Side-chain requirements of a minibinder against an IST1-like protein

A helical surface that mixes lysines with exposed nonpolar side chains poses a double chemical problem. A binder must cover the nonpolar groups while leaving the neighbouring charges either solvated or paired. The target here, an IST1-like protein from Saliceae (possibly a single domain of it), presented such a surface to a minibinder of 63 residues. All structures and binding effects described are model predictions, and experiments might show otherwise.

Target sequence: MTASSVVTSHTKKFMKLTISIFCPRFNSSKCKTAAKMAVARIKLLRNKREAVMRQMRRDIALLLQSGQDATARIRVEHVIREQNVLAANEFIELFCELVVSRLSIIAKRRECPADLKEGIASLIFASPRCSEIPELVALRKIFEKKYGKDFVSAATDLRPNSGVNRMLIDKLSVRTPSHEGNCQRTSD

Starting design: MFPSFFFLSLEEYEELYEEIERLLAQYKRDDDDDDDDDEEELELFERFERDAREELEEFKRRR

Predicted complex (target, then binder):
């Protein structure tokens, strides 16, 4: 919507909001902040997750030493799921850093640059699947405003030619719902 | 032995927290370019900064 007749000093706030809704633009600063916040969160999550996994591995060794093989196998399955989350988060971190390094190119072009499509589509795909990184929702909204709803739905739904990284798909497609709790039933 | 010695030292955590704090400050200065989601995003970032600060202070208490 272009409305040259509505510009007055008293409507400046309303016009800013209206232009933002109807004239899609790319806010490089907000994108940078969301991506860098996601990277920071991933580093903190990795730090915590690695500590927990190290303890699980020690516990598995003790269970094997005591002959509790069935219990140990259950614990190994949990470690494998945690490894998949770590791997997924490493891809997400890489793609966030790529976006930050290429903000000027993203801003200059109307269409998603071909060499960035994998990273951007992968972040969008991850957004609904990585609730522990809520900054990805902010990124998805930014890319939705930039590239449109069809671009976003193609990535979230894995339509042909969406561009989502195959290894990220593999790591996120085996995630167990959080209420399944097999590791919590254990050895008490 | 310390739980995070493979990935973050205290110095690295302090640097990471300072970056979070700096990013939040920059985000607040830029709010005049607002869209509809700025308040949700601000609350998200403020909660993250607060949680990161609390974790850093806990890490320091163990030293």
């Amino acid at each position: 919507m272009t409305a040259s007749s509505v510009v007055t000093s008293h409507t400046k706030k309303f016009m800013k909001l209206t232009i933002s809704i109807f004239c899609p633009r790319f806010n490089s600063s907000k994108c940078k902040t969301a991506a860098k916040m996601a990277v920071a969160r991933i580093k903190l999550l990795r730090n915590k997750r690695e500590a927990v996994m190290r303890q699980m591995r020690r516990d598995i060794a003790l269970l094997l030493q005591s002959g509790q093989d069935a219990t140990a196998r259950i614990r190994v399955e949990h470690v494998i799921r945690e490894q998949n989350v770590l791997a997924a988060n490493e891809f997400i971190e890489l793609f966030c850093e790529l976006v930050v390094s290429r903000l000027s190119i993203i801003a200059k072009r109307r269409e998603c640059p071909a060499d960035l499509k994998e990273g951007i589509a992968s972040l969008i795909f991850a957004s609904p699947r990585c609730s522990e990184i809520p900054e990805l929702v902010a990124l998805r909204k930014i890319f939705e405003k930039k590239y449109g709803k069809d671009f976003v739905s193609a990535a979230t739904d894995l339509r042909p030619n969406s561009g989502v990284n195959r290894m990220l798909i593999d790591k996120l497609s085996v995630r167990t719902p959080s209420h399944e709790g097999n590791c919590q039933r254990t050895s008490d | 032995m310390f739980p995070s010695f493979f990935f973050l030292s205290l110095e690295e955590y302090e640097e990471l927290y300072e970056e979070i704090e700096r990013l939040l400050a920059q985000y607040k200065r830029d709010d005049d370019d607002d869209d509809d989601d700025d308040e949700e995003e601000l609350e998200l970032f403020e909660r993250f900064e607060r949680d990161a600060r609390e974790e850093l202070e806990e890490f320091k208490r163990r030293r």

In the starting model, two binder helices lay against the site. Binder Leu16, Ile20 and Leu23 in the first helix, with Phe45 and Phe48 in the second, covered a strip around target Thr33, Met37, Ala40 and Leu44. Acidic binder residues paired with target Lys30, Lys36, Lys48, Lys141 and Lys145. In each round, a script applied edits to the best design so far, called the working design.

1. F5M + D38Q was predicted to leave the stability of the complex essentially unchanged, and was not kept. Binder position 5, in the N-terminal loop, made no lasting target contact as either phenylalanine or methionine. In the second helix, Gln38 replaced the salt bridge from Asp38 to target Lys30 with a hydrogen bond, while binder Asp35 came to rest against that lysine. A neutral polar partner therefore seemed adequate at position 38.

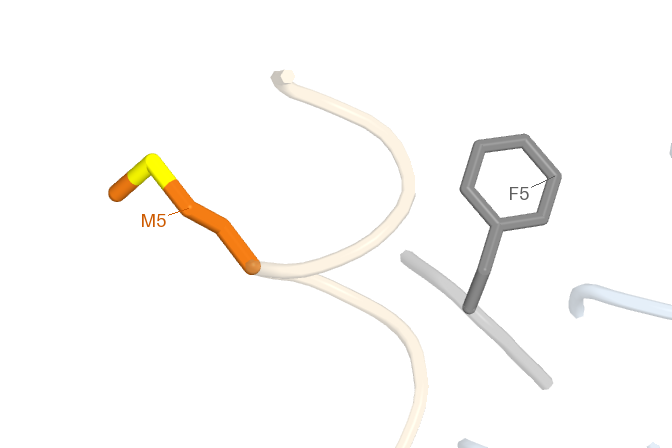
F5M, with the old binder laid onto the new pose, the old side chain in gray and the new in orange; no target residue (otherwise blue) is near enough to be drawn. Throughout, dashed lines are the polar contacts of just the one model drawn; only those that persist from model to model count as bonds in the text.

2. F45Y was predicted to stabilize the complex and entered the working design. Phe45, in the binder's second helix, had lain against target Thr33, Ala34, Met37 and Glu135, and Tyr45 kept these contacts except that with Ala34. Tyrosine preserves the aromatic ring and adds a hydroxyl, which may suit a position where nonpolar and polar surface meet. No new hydrogen bond appeared, however, so the contacts did not establish the cause.

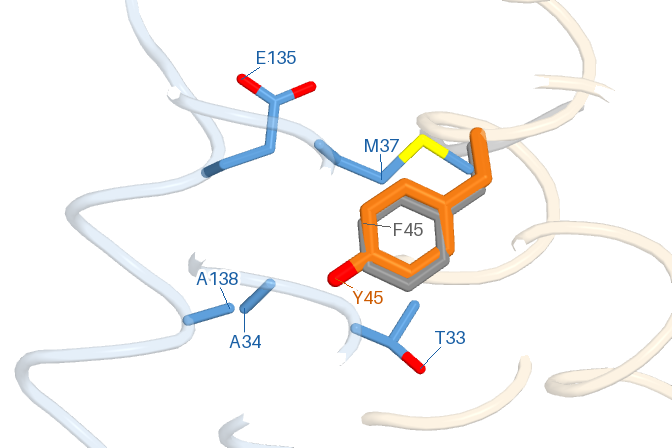
F45Y among target Thr33, Ala34, Met37, Glu135 and Ala138.

3. L8W + D31N made no appreciable difference to predicted stability, and neither edit was retained. In the binder's N-terminal loop, Trp8 extended from target Asn47 across Lys43 and Leu44, but lacked the backbone hydrogen bond that Leu8 had made to Asn47. In the loop between the helices, Asn31 met target Lys30, whereas Asp31 had had no steady partner. Binder Tyr13 gained a hydrogen bond to Asn47, and binder Tyr27 left Lys30. Gains and losses may have cancelled.

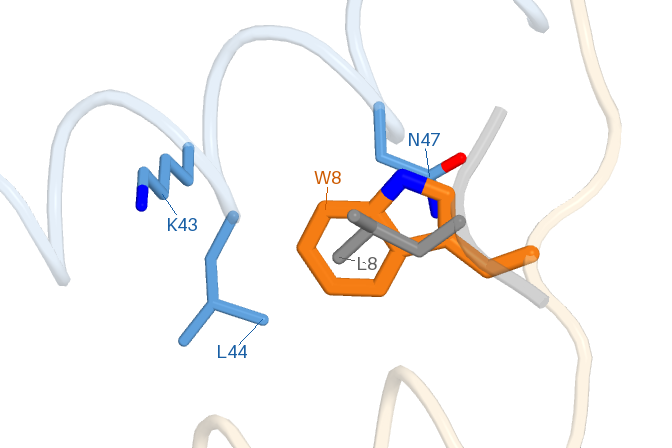
L8W beside target Lys43, Leu44 and Asn47.

4. With E55Q, the complex was predicted to be about as stable as before, so the working design stood. Glu55, in the binder's second helix, had rested on target Lys48 and formed a salt bridge with it, whereas Gln55 only grazed target Leu44. Binder Tyr27 also lost contact with target Lys30. The salt bridge apparently contributed little, as is common for ion pairs that compete with water.

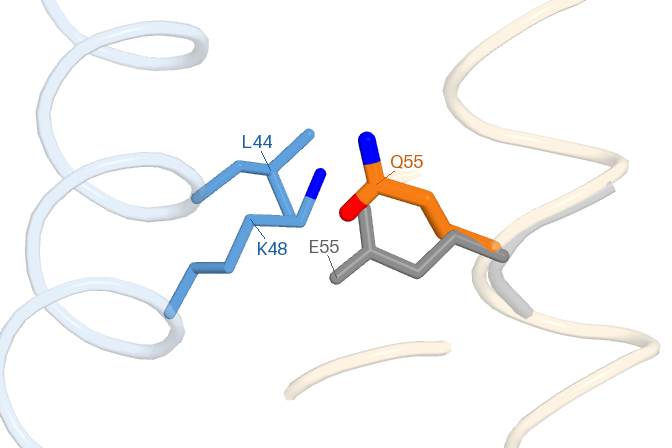
E55Q with target Leu44 and Lys48.

5. I20M was predicted to destabilize the complex severely and was discarded. Ile20, in the binder's first helix, had sat against target Met37 and Ala40 in the middle of the nonpolar strip. The edited binder could not be placed reliably, leaving its contacts unknown. One plausible reading is that compact, branched isoleucine fitted this space better than the longer, more flexible methionine.

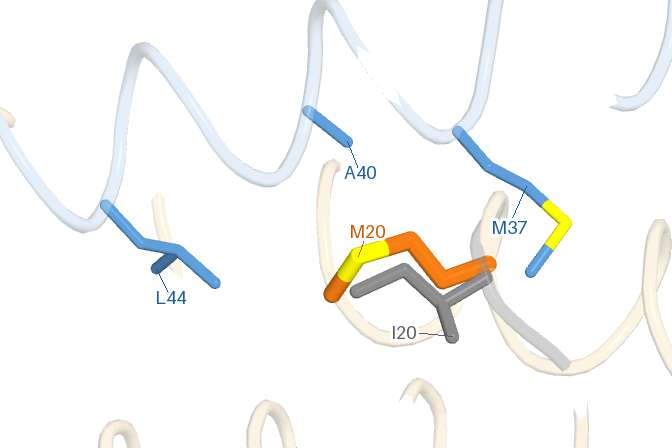
I20M with target Met37, Ala40 and Leu44.

6. For Y27L + E41Q, the prediction was a large destabilization, and the pair was rejected. Tyr27, in the binder's first helix, had covered target Lys30 and Thr33, but Leu27 held no steady contact. In the second helix, Gln41 stayed against target Ala138 while giving up the salt bridge from Glu41 to Lys30. Binder Phe6 also left target Glu50. Both edits removed partners of the same lysine, and this round alone could not separate their effects.

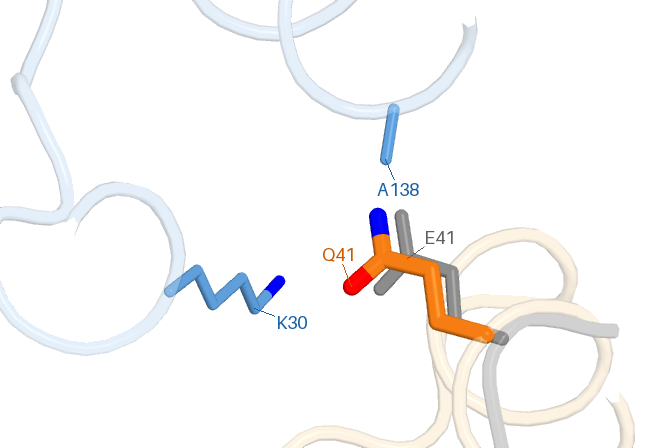
E41Q beside target Lys30 and Ala138.

7. E41Q alone was predicted to be roughly neutral and was not carried forward. Binder Gln41 again lacked the salt bridge to target Lys30 and now only brushed Ala138. The binder also lost the contacts of Phe6 with target Glu50, Tyr27 with target Lys30 and Glu40 with target Lys141, while its Phe7 gained a backbone hydrogen bond to target Asn47. This tolerance implicated Y27L, or the combination, in the preceding result.

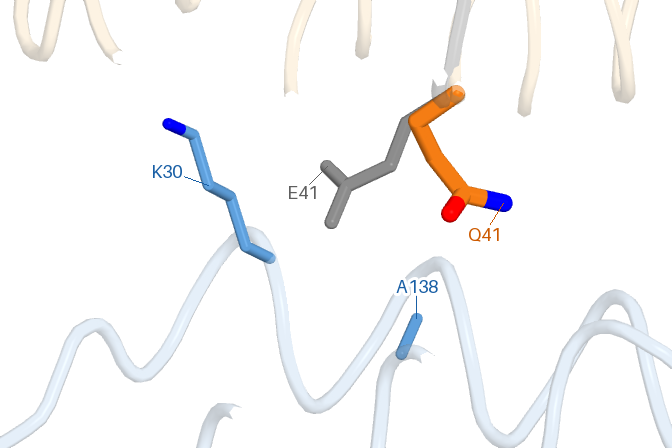
E41Q with target Lys30 and Ala138.

8. Y27L + D31N was predicted to destabilize the complex strongly, and the working design stayed as it was. Binder Leu27 again failed to replace the packing of tyrosine against target Lys30 and Thr33. Binder position 31 had no persistent partner as either aspartate or asparagine. The only evident loss thus lay at position 27, although a contribution from D31N could not be excluded.

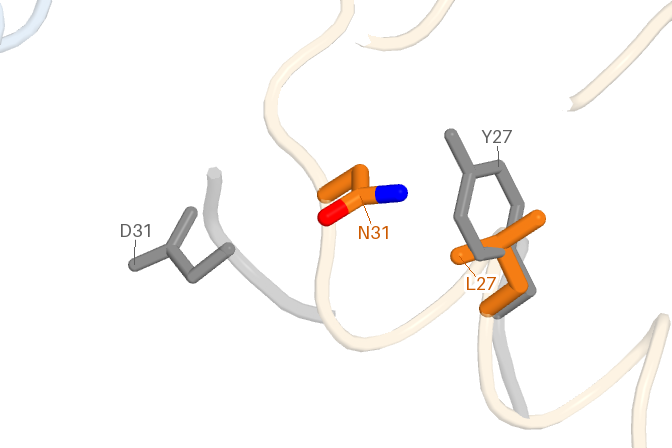
Y27L + D31N, with the old binder laid onto the new pose and no target residue close enough to be drawn.

9. By itself, Y27L was predicted to destabilize the complex, though less than either pair containing it, and it was dropped. Binder Leu27 made no lasting contact with target Lys30 or Thr33, and nearby binder Asp30 lost its hydrogen bond to target Ser29. Farther away, binder Phe6 left target Glu50 and Phe7 met target Asn47. Leucine, shorter and wholly aliphatic, seemed a poor substitute for tyrosine at this polar end of the site.

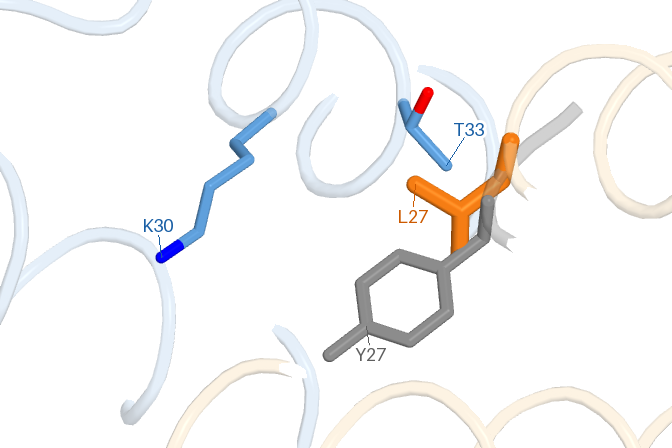
Y27L with target Lys30 and Thr33.

10. Combining E41Q + E55Q left predicted stability much the same, and the pair was not adopted. The binder's second helix lost its salt bridges from these positions to target Lys30 and Lys48, and the glutamines made only glancing contact with target Ala138 and Leu44, respectively. Binder Phe6, Tyr27 and Glu40 lost the same contacts as in round 7. Even together, these charges appeared dispensable, perhaps because the binder remained strongly acidic.

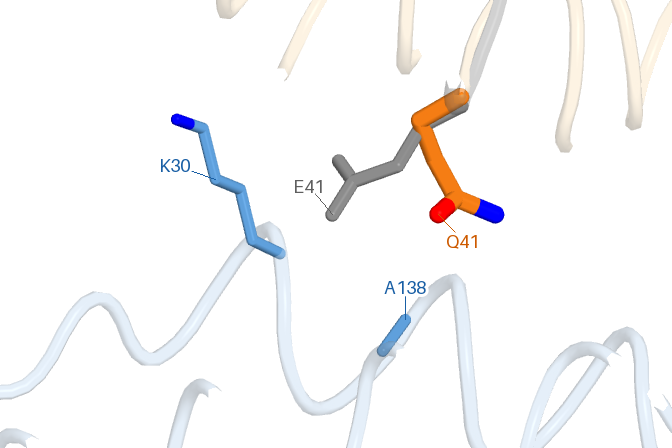
E41Q near target Lys30 and Ala138.

11. D31N + D38T was predicted to stabilize the complex, and both edits joined F45Y in the working design. Where Asp31 in the binder's connecting loop had lacked a steady partner, Asn31 hydrogen-bonded to target Asn27 and Ser29 and lay against Lys30. Binder Thr38 exchanged the aspartate's salt bridge to Lys30 for a hydrogen bond, and binder Phe6 left target Glu50. Removing charge from this aspartate-rich stretch may have eased internal repulsion and let the loop settle. Neither edit could be credited alone, and D31N had brought no gain in its earlier pairings.

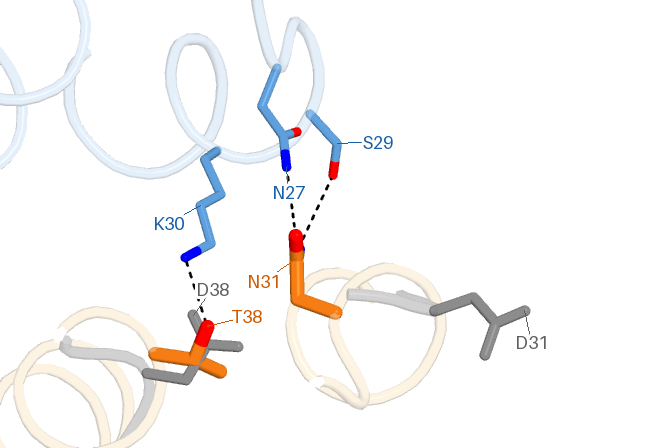
D31N + D38T with target Asn27, Ser29 and Lys30, the old binder laid onto the new pose.

12. Relative to the new working design, L8W + Y27L was predicted to destabilize the complex and was set aside. Binder Trp8 lay on target Lys43 and Leu44 but lost the packing and backbone hydrogen bond to Asn47. Binder Leu27 this time reached target Lys30 as well as Thr33, while binder Asn31 lost its bond to target Ser29. New contacts from binder Phe6 to target Glu50 and binder Tyr45 to target Glu135 did not compensate. Earlier rounds made Y27L the likelier cause, but lost packing at that position could not be the whole explanation.

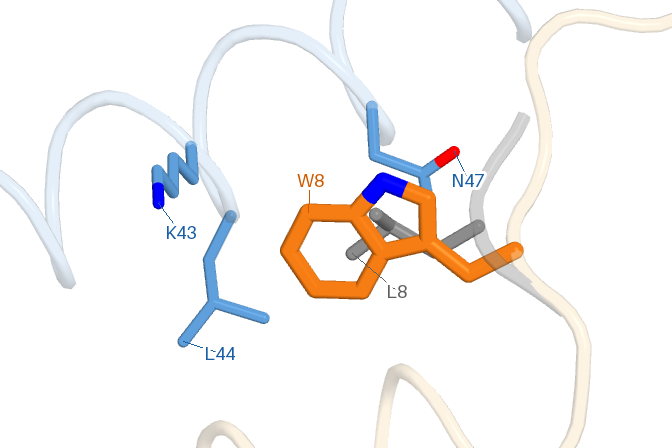
L8W with target Lys43, Leu44 and Asn47.

13. A destabilized complex was also predicted for L44F, so leucine was retained. This position in the binder's second helix contacted target Pro134 and Glu135 with either side chain. The losses lay elsewhere: binder Asp37 gave up its salt bridges to target Lys141 and Lys145, and binder Asn31 its hydrogen bond to target Asn27. The bulkier ring may have shifted the start of the helix and the adjoining loop.

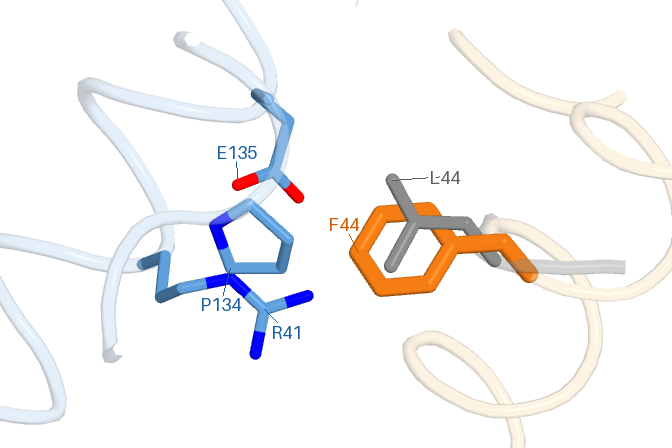
L44F in the binder, with target Arg41, Pro134 and Glu135.

14. Y27H was predicted neither to stabilize nor to destabilize the complex appreciably, and tyrosine stayed. Binder Tyr27 had rested on target Thr33, whereas His27 only skimmed Thr33 and Lys30. Binder Leu23 gained contact with Thr33, binder Glu41 shifted its packing from target Ala138 to Lys30, and binder Asn31 lost its bond to target Ser29. Since histidine was tolerated and leucine was not, a flat ring with a polar group may matter more here than the extent of contact.

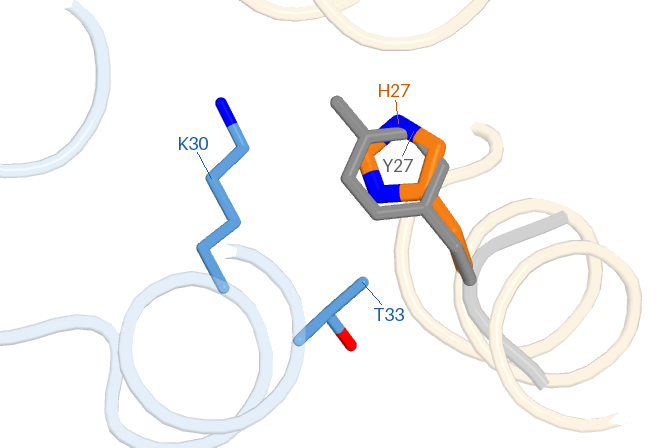
Y27H beside target Lys30 and Thr33.

15. I20M + Y45F was predicted to destabilize the complex greatly and was rejected. Binder Met20 touched target Met37 and Ala40, just as isoleucine had. Binder Phe45 kept the tyrosine's contacts with target Thr33 and Met37 and added Ala34 and Glu135. The contacts therefore did not explain the outcome. It nevertheless agreed with rounds 2 and 5, in which single edits had favored tyrosine and isoleucine at these positions.

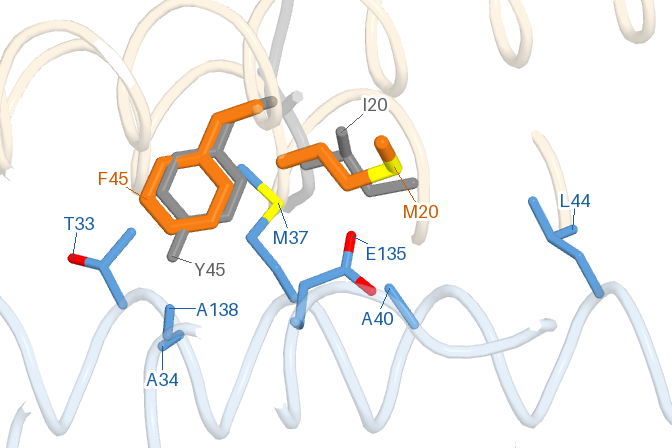
I20M + Y45F with target Thr33, Ala34, Met37, Ala40, Leu44, Glu135 and Ala138.

16. L8W on its own produced no clear change in predicted stability and was not kept. Binder Trp8 spread over target Lys43, Leu44 and Asn47, but the backbone hydrogen bond to Asn47 disappeared, as did the salt bridge from binder Glu19 to target Lys36. As in round 3, broader coverage by this loop residue brought no net benefit.

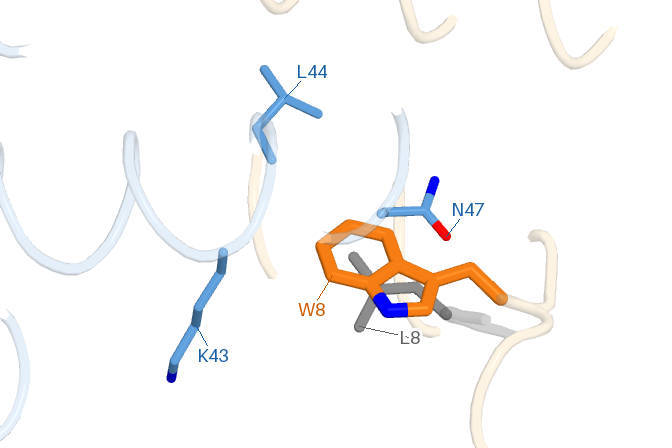
L8W alongside target Lys43, Leu44 and Asn47.

17. L8F + E40R was predicted to have little net effect, leaving the working design in place. Binder Phe8 preserved the packing and backbone hydrogen bond to target Asn47 and also reached Lys43. In the second helix, Arg40 put a positive charge near target Lys141, where Glu40 had formed a salt bridge. Either both edits mattered little, or added packing offset the repulsion.

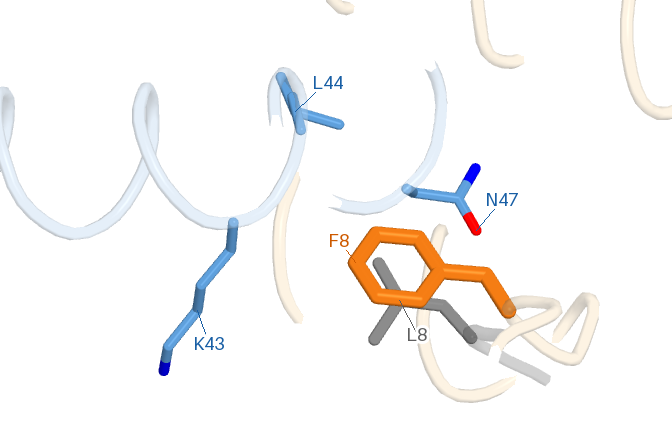
L8F with target Lys43, Leu44 and Asn47.

The best design overall was that of round 11, carrying D31N + D38T + F45Y. It was predicted to form a more stable complex than the starting design, and its interface was modelled with confidence.

Final design: MFPSFFFLSLEEYEELYEEIERLLAQYKRDNDDDDDDTEEELELYERFERDAREELEEFKRRR

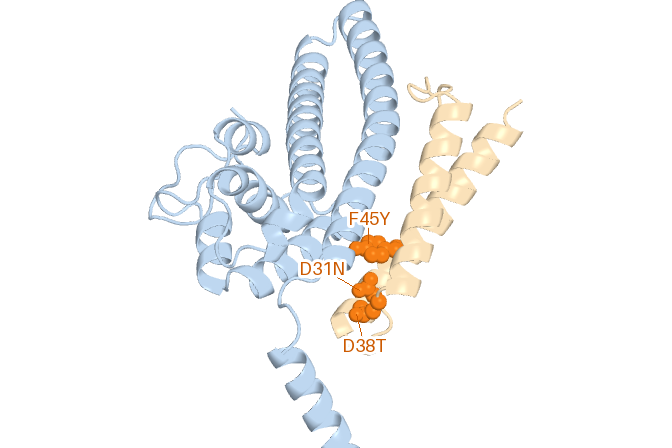
The whole final complex, with the target in pale blue, the binder in pale orange and the side chains that differ from the start as orange spheres.

Taken together, the predictions favored a closely fitted nonpolar core, in which binder Leu16, Ile20, Leu23 and Phe48 covered the strip around target Met37, Ala40 and Leu44. Of these, only Ile20 was varied, and it was strongly preferred to methionine. Beside the core, binder position 45 favored tyrosine over phenylalanine against target Thr33 and Met37, and binder position 44 favored leucine against target Pro134 and Glu135. Binder position 27 accepted a polar ring, either tyrosine or histidine. Near target Asn27, Ser29 and Lys30, the binder's neutral, hydrogen-bonding Asn31 and Thr38 were jointly preferred to aspartates.

The rim was more permissive. Acidic binder residues complemented the target's lysines, yet Glu41 and Glu55 could become glutamine with little predicted cost, and larger rings at binder position 8 offered no clear gain. The substitutions that the predictions disfavored were methionine at binder position 20, leucine at 27 and phenylalanine at 44, even in models where those side chains still touched the target.